The target is a trypsin-like serine peptidase from Bacillaceae.

Target sequence: MVVQRSPILQFPLTDKLRTLNWNRDGWYACTGTIIGKDKVLTNAHCVMDVMNQSGAINGYVYPAMNNNIYSYGVYQIVDYYITSNYVQTGDPTQDFAVLKLSTYLGKNIGDVVGYLPLRQVSNIQGTSVKIYGYPGDKIEQYKEISQWGMTGSVSKETNELAFYQIDTYNGQSGSSLLNSSNEIVAVHRGSFSINSTTYNGGPKMIKPVYDFIRAAMQN

Starting binder sequence: MVAIIAARFPGSPEALRLRRVSTGEEVPLTDEFLPVALEVDEDGRLYRYFEDRDGELYRVRIRRRL

Predicted structure:
């Protein structure tokens, strides 16, 4: 019996994030999701400047900040794992990174605040998804560092990318898309244009992506 | 289980300078500074704070990315 594969959808799309100037200078903020005792999932573009061929040289992760409070500590990024394809090309289908963190006060981040499971997927179009993160526009608007959550559905997909229209959320880079069981099914990258309509989108937890992340988590 | 990430990229020395909170003096970031707070001001600007060995506070603005 042949297992049905996801069809490749042939439609015009524009990756709006790829058209921006990626020259990085200084400090930048993103969102991530804790996936293991000392591992965080985010976008590759949060730690890699493809234009200048340089990675982030310092980084810190503040879990569960709400109302400007970081009661659960601050963890240093000590390593990050990204695909060689992303480094070479900035391919949006490869825009994910695993961060390895130091301890803080002798404790691992995931042992303090918990972590979420990954779910390998193929087709997720039509499914309900949730995104939680720290969008920069909300920090500016409300003058506080707090999590924001939004729900929607995957309205379009390719073999490698999910697209969604979540009208009340312009997600910060690196947020995870969660299914109804709070399993990670994709990583939010940014905006795309499909047939002149704007969507948010990001790489799905398809087998090659899932396997890369699982392998990186072993380091 | 969600976290905010602050990451630093290489840049010109001028672009990476810290500003002393008490005086406005700018200094280069070196390994003698310890990272402490991440705070937002009244105008919605996000800053990363550092301390020197004497407890003096310095900060740098985090540039917002999409």
């Amino acid at each position: 019996m042949v297992v049905q594969r996801s069809p490749i959808l042939q439609f015009p799309l524009t990756d709006k994030l790829r058209t921006l100037n990626w020259n990085r200078d200084g400090w930048y903020a993103c969102t991530g999701t804790i996936i293991g005792k000392d591992k965080v999932l985010t976008n590759a573009h949060c730690v890699m400047d493809v234009m200048n061929q340089s990675g982030a040289i310092n980084g810190y992760v503040y879990p569960a900040m709400n109302n400007n409070i970081y009661s659960y500590g601050v963890y240093q990024i000590v390593d990050y794992y990204i695909t060689s394809n992303y480094v070479q090309t900035g391919d949006p289908t490869q825009d994910f990174a695993v961060l390895k963190l130091s301890t803080y006060l002798g404790k691992n981040i995931g042992d303090v605040v918990g972590y979420l499971p990954l779910r390998q997927v193929s087709n997720i179009q039509g499914t309900s998804v949730k995104i939680y993160g720290y969008p920069g526009d909300k920090i500016e608007q409300y003058k506080e560092i707090s999590q924001w959550g939004m729900t929607g559905s995957v309205s379009k997909e390719t073999n490698e990318l999910a697209f969604y229209q979540i009208d009340t959320y312009n997600g910060q880079s690196g947020s995870s898309l969660l299914n109804s069981s709070n399993e990670i099914v994709a990583v939010h990258r940014g905006s795309f244009s499909i047939n002149s309509t704007t969507y948010n989108g990001g790489p799905k937890m398809i087998k090659p992506v899932y396997d890369f992340i699982r392998a990186a988590m072993q380091n | 289980m969600v976290a905010i990430i602050a990451a630093r990229f290489p840049g010109s020395p001028e672009a990476l300078r810290l500003r002393r909170v008490s005086t406005g003096e700018e200094v280069p970031l070196t390994d003698e500074f310890l990272p402490v707070a991440l705070e937002v001001d009244e105008d919605g600007r996000l800053y990363r704070y550092f301390e020197d060995r004497d407890g003096e506070l310095y900060r740098v603005r985090i540039r917002r990315r999409l």

Every structure and outcome below comes from computation, and no binding has been measured.

## Trial 1: R65E

Binder Arg65, in the C-terminal loop, rests against target Trp22, Tyr28 and the like-charged Arg24. Reversing its charge with R65E leaves predicted binding about the same. Glu65 keeps the aromatic contacts and loses the one with Arg24, so relieving that repulsion seems insufficient on its own. The starting sequence remains the working design.

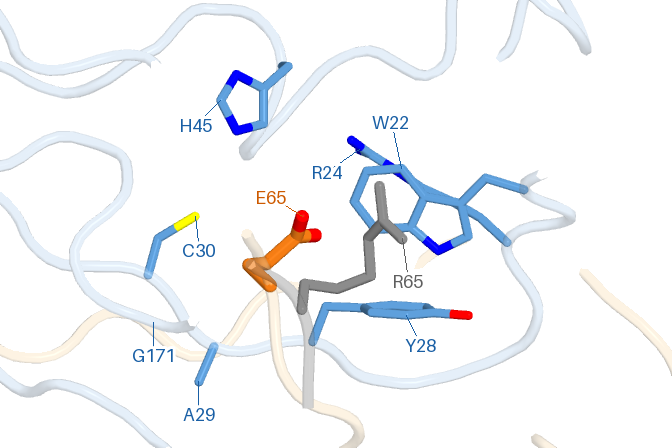
R65E near target Trp22, Arg24 and Tyr28, with the old side chain gray, the new one orange and target residues blue. The close-ups each come from a single predicted structure, whose polar contacts are dashed; some don't hold up in repeat predictions, and the text doesn't count them.

## Trial 2: R65T

R65T replaces the same arginine, beside target Trp22, Arg24 and Tyr28, with a short, neutral residue. The result is a predicted gain, and Thr65 enters the working design. It leaves those neighbors for target Gly136, suggesting that a compact side chain can settle where a long, charged one does not.

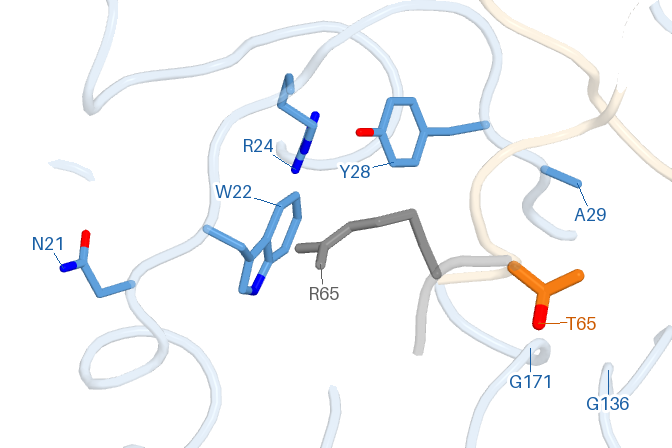
R65T with target Trp22, Arg24, Tyr28 and Gly136.

## Trial 3: L66G

The binder's last residue, Leu66, lies against target Trp22, Tyr28, Cys30 and His45, while its backbone hydrogen-bonds to Ala29, Gly171 and Ser173. With L66G, the binder is less likely to bind, by the model, and the mutation is dropped. Gly66 merely grazes target Leu17. The backbone bonds vanish too, so the leucine side chain probably holds the chain end in place.

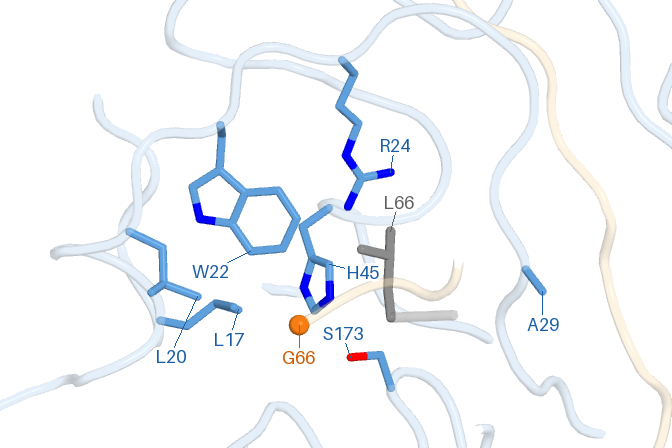
L66G with target Leu17, Trp22, His45 and Ser173.

## Trial 4: P35A, V36I, E42P

In the binder's fourth strand, Pro35 touches target Tyr60, and Val36 skims Tyr62, Tyr70 and Val74. Binder Glu42, in a loop, just reaches target Lys143. Together, P35A, V36I and E42P make no real difference to the prediction and are not kept. Ala35 still meets target Tyr60, Ile36 makes a backbone hydrogen bond to Tyr62, and Pro42 stays peripheral. These positions appear tolerant, though opposing effects could cancel.

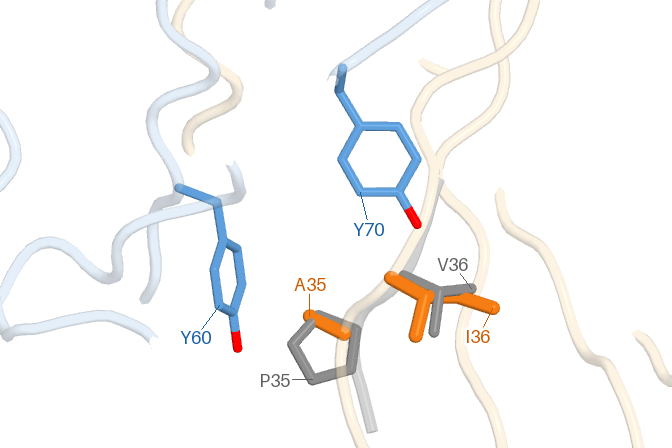
V36I and P35A with target Tyr60 and Tyr70.

## Trial 5: R8A

R8A trims binder Arg8, a first-strand residue that contacts target Trp27, Ile57 and Asn58 and pairs its backbone with the latter two. Predicted binding holds steady, and Arg8 stays. Alanine preserves the backbone bonds and still touches Trp27 and Asn58, so the main chain probably does most of the work here.

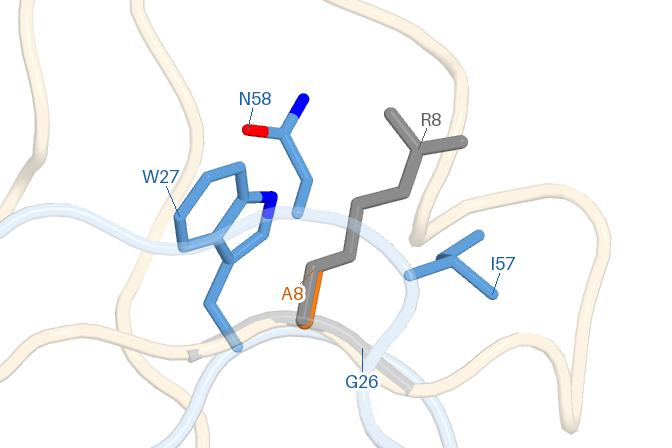
R8A with target Trp27, Ile57 and Asn58.

## Trial 6: A6I, F9Q, S12E

Binder Ala6 touches target Trp27 and pairs with the backbone of Tyr60. In the following loop, binder Phe9 nestles among target residues including Tyr28, Cys46, Val47 and Met48, and binder Ser12 hydrogen-bonds to target Asp25. Combining A6I, F9Q and S12E brings a large predicted loss, and the set is discarded.

The model cannot place this binder reliably. Crowding at position 6, a polar group in a largely nonpolar pocket and repulsion from target Asp25 are all plausible causes, but the trial cannot separate them.

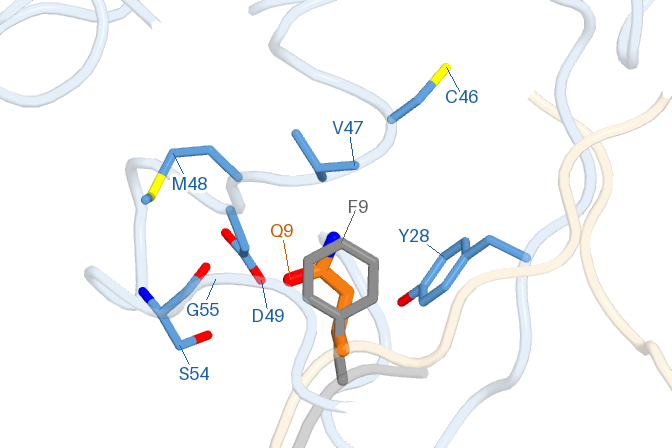
F9Q with target Tyr28, Cys46, Val47 and Met48.

## Trial 7: A3N, L66K

A3N alters binder Ala3, which pairs with target Gly32 and touches Pro63. L66K alters the terminal leucine beside target Trp22, Tyr28, Cys30 and His45. By the model, this variant is far less likely to bind, so neither mutation is kept. No dependable bound structure emerges. Both mutations put polar groups where nonpolar side chains sat, and either could be responsible.

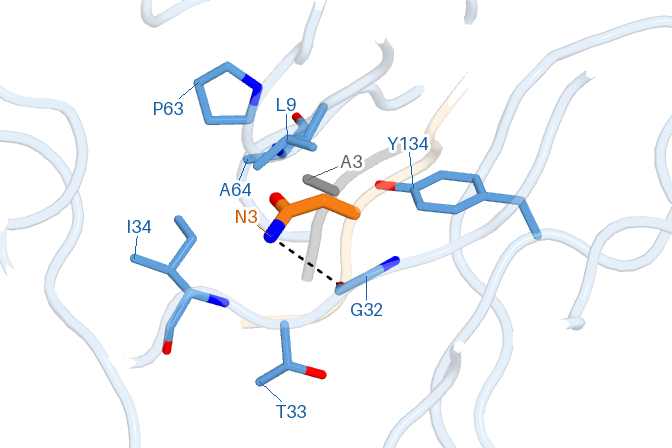
A3N with target Gly32, Thr33 and Pro63.

## Trial 8: T65V

Binder Thr65 sits against target Gly136, and T65V exchanges its hydroxyl for a methyl group. A large predicted gain follows, and Val65 joins the working design. It retains Gly136 and adds target Ala29 and Gly171. Because threonine and valine are nearly the same shape, the improvement probably reflects a snug site that prefers a nonpolar surface.

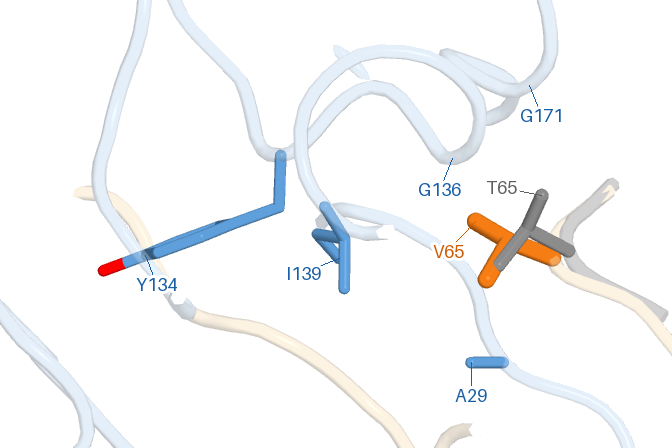
T65V with target Ala29, Gly136 and Gly171.

## Trial 9: V21P

V21P changes a binder loop residue that has no lasting contact with the target. The prediction is essentially unmoved, and Val21 is retained. Proline also stays clear of the target, so stiffening this loop seems to offer the interface little.

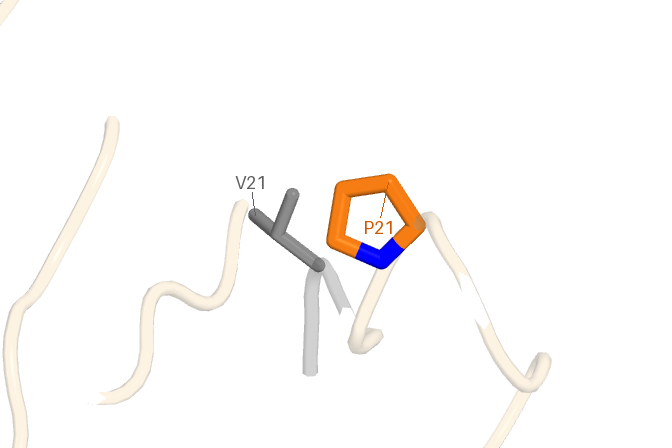
V21P, with no target residue near enough to draw.

## Trial 10: A7I, P35G, E39R

Binder Ala7 engages the target only through backbone pairing with Tyr28. In the binder's fourth strand, Pro35 touches target Tyr60 and Glu39 brushes target Ile145. A7I, P35G and E39R together yield a predicted gain, and all are carried forward.

Ile7 keeps the pairing and reaches target Ala29, Cys30 and Cys46, while binder Pro10 gains a backbone bond to target Gly26. Gly35 loses its contact, and Arg39 remains marginal. Filling nonpolar space at position 7 is a plausible explanation, although this trial does not isolate it.

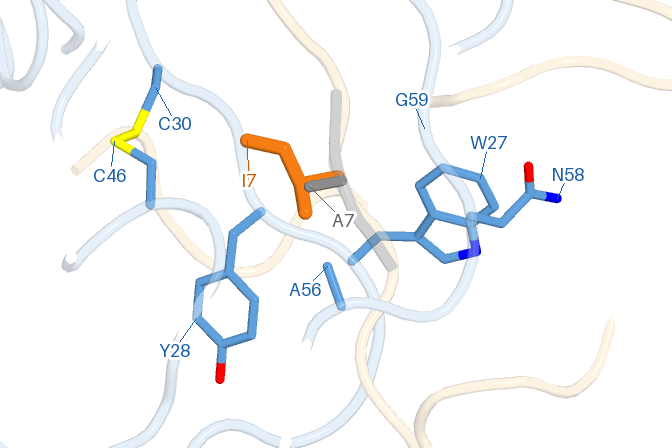
A7I with target Tyr28, Cys30 and Cys46.

## Trial 11: I4A, I7V

I4A and I7V shorten side chains in the binder's first strand. Ile4 lies against target Tyr62, Met65, Tyr134 and Ile145, and Ile7 against target Ala29, Cys30 and Cys46. The predicted loss is large, so both isoleucines stay.

Backbone pairing survives at both positions, but Ala4 packs only against target Tyr134 and Val7 only against Tyr28. Pairing apparently needs side-chain bulk to support it, though each mutation's share is unknown.

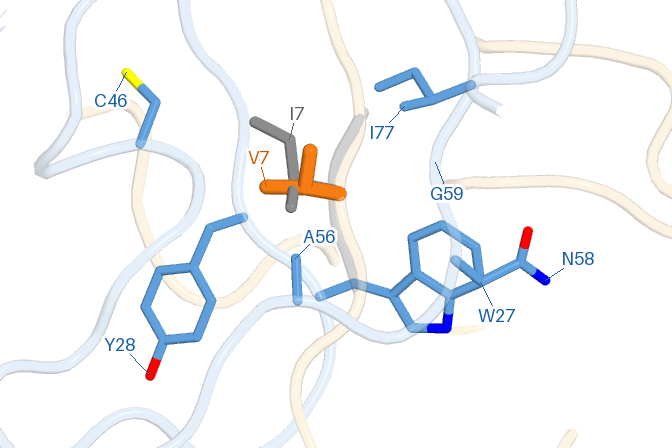
I7V with target Tyr28, Cys46 and Ala56.

## Trial 12: I7A

I7A alone removes the binder side chain that meets target Ala29, Cys30 and Cys46. The model rates the variant less likely to bind, and Ile7 is kept. Alanine offers only the backbone bond to target Tyr28. Nearby, binder Phe9 loses target Cys46 and binder Pro10 loses its bond to target Gly26. This isolates a benefit from Ile7, which may both fill space and steady the next loop.

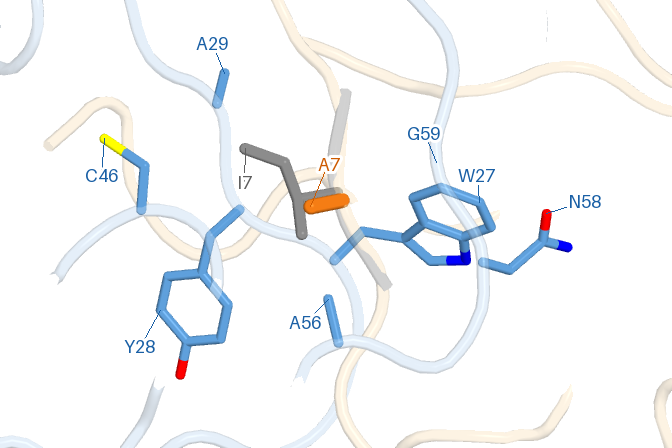
I7A with target Tyr28, Ala29 and Cys46.

## Trial 13: G35P, R48V

G35P restores proline where binder Gly35 makes no stable contact. R48V replaces fifth-strand binder Arg48, which lies on target Trp27 and Tyr60 and hydrogen-bonds to Tyr62. The pair gives a predicted gain and passes into the working design.

Pro35 contacts target Tyr60 and Val74, while Val48 keeps only Trp27. The backbone of binder Val36 now bonds to target Tyr70 instead of Tyr62, which binder Ala37 takes over. The fourth strand may be better seated, but neither mutation can be credited alone.

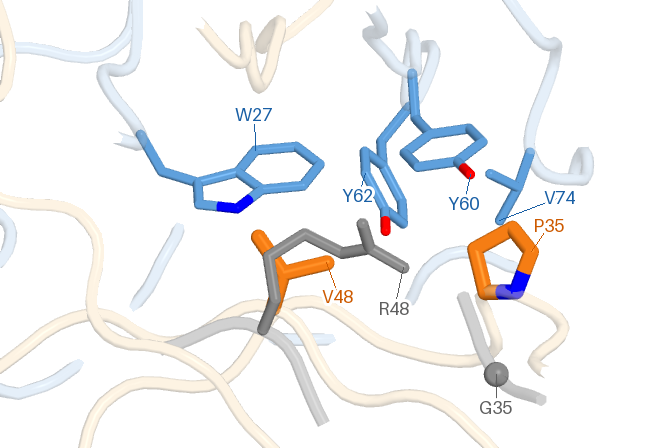
R48V and G35P with target Trp27, Tyr60, Tyr62 and Val74.

## Trial 14: R64K

Binder Arg64, in the C-terminal loop, touches target Tyr28 and pairs its backbone with Ala29. R64K proves neutral in the model and is not adopted. Lysine reproduces both interactions, suggesting that either long, basic side chain serves.

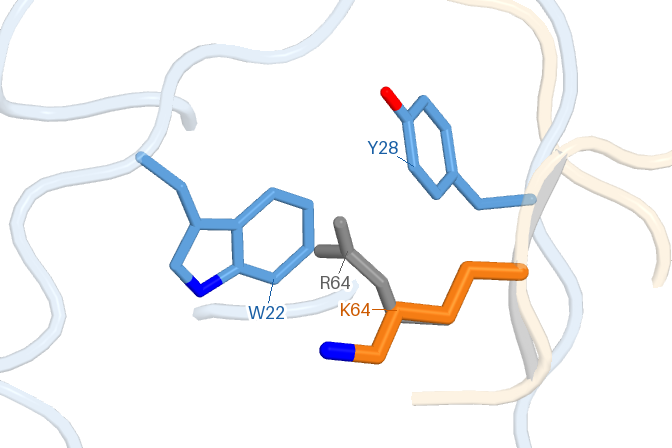
R64K with target Trp22 and Tyr28.

## Trial 15: I4V, S12D, I62V

Binder Ile4 contacts target Met65, Tyr134 and Ile145, and binder Ser12 hydrogen-bonds to target Asp25. Binder Ile62, in the last loop, rests on target Trp27, Tyr28 and Ala29. I4V, S12D and I62V produce a predicted loss and are set aside.

Val62 keeps its neighbors, but Val4 no longer reaches target Ile145. Asp12 retains only its backbone bond to target Asp25 and brings a like charge close to it. Lost packing, lost polar contact or both could explain the decline.

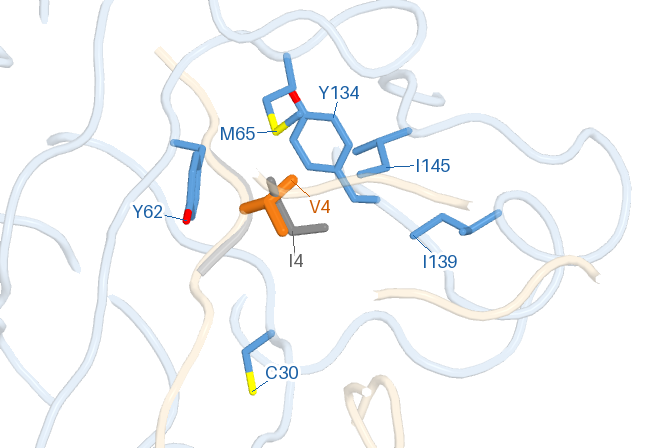
I4V with target Met65, Tyr134 and Ile145.

## Trial 16: A6K, V60Y

Binder Ala6, paired with target Tyr60, and binder Val60, in the sixth strand, both touch target Trp27. Enlarging them through A6K and V60Y causes a large predicted loss, and both are rejected. The model finds no convincing placement for the binder. Crowding around Trp27 is a reasonable guess, as is burial of the lysine's charge.

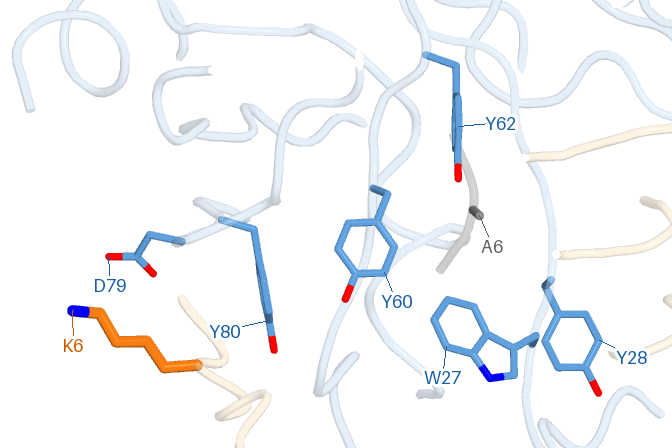
A6K laid onto the earlier design's pose, with target Trp27, Tyr60 and Tyr62.

## What the target asks of a binder

The best design is the one from trial 13, carrying A7I, E39R, R48V and R65V relative to the start. By the model, it is far more likely to bind than the starting binder, and its interface is confidently predicted.

Final binder sequence: MVAIIAIRFPGSPEALRLRRVSTGEEVPLTDEFLPVALRVDEDGRLYVYFEDRDGELYRVRIRRVL

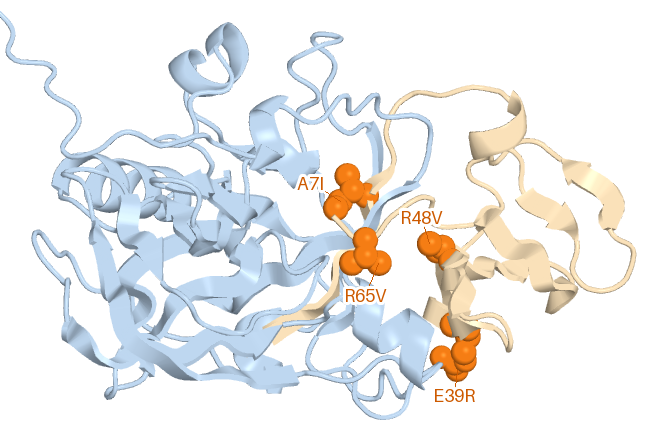
The final complex, with the target pale blue, the binder pale orange and side chains that differ from the start as orange spheres.

The predictions favor a first strand whose backbone pairs extensively with the target, supported by nonpolar side chains. Binder Ile7 beside target Cys30 and Cys46 has direct support. Binder Ile4 against target Met65, Tyr134 and Ile145, and binder Phe9 in the pocket by target Val47 and Met48, also look worth keeping, although they were only changed alongside other residues. Binder Ile5, never varied, is well packed too.

At the binder's C-terminus, the model prefers compact, nonpolar valine at position 65, against target Ala29, Gly136 and Gly171, and leucine over glycine at position 66, beside target Trp22 and Tyr28. Binder Pro35 and Val48 are favored as a pair on the target's aromatic surface around Trp27 and Tyr60. Binder positions 8, 21 and 64 tolerate the substitutions tried.

The predictions argue against shrinking the nonpolar anchors or making them polar. More tentatively, since the evidence comes from combined mutations, they favor keeping binder Ala3 and Ala6 small, avoiding extra bulk at binder position 60, and keeping acidic residues out of binder position 12, next to target Asp25.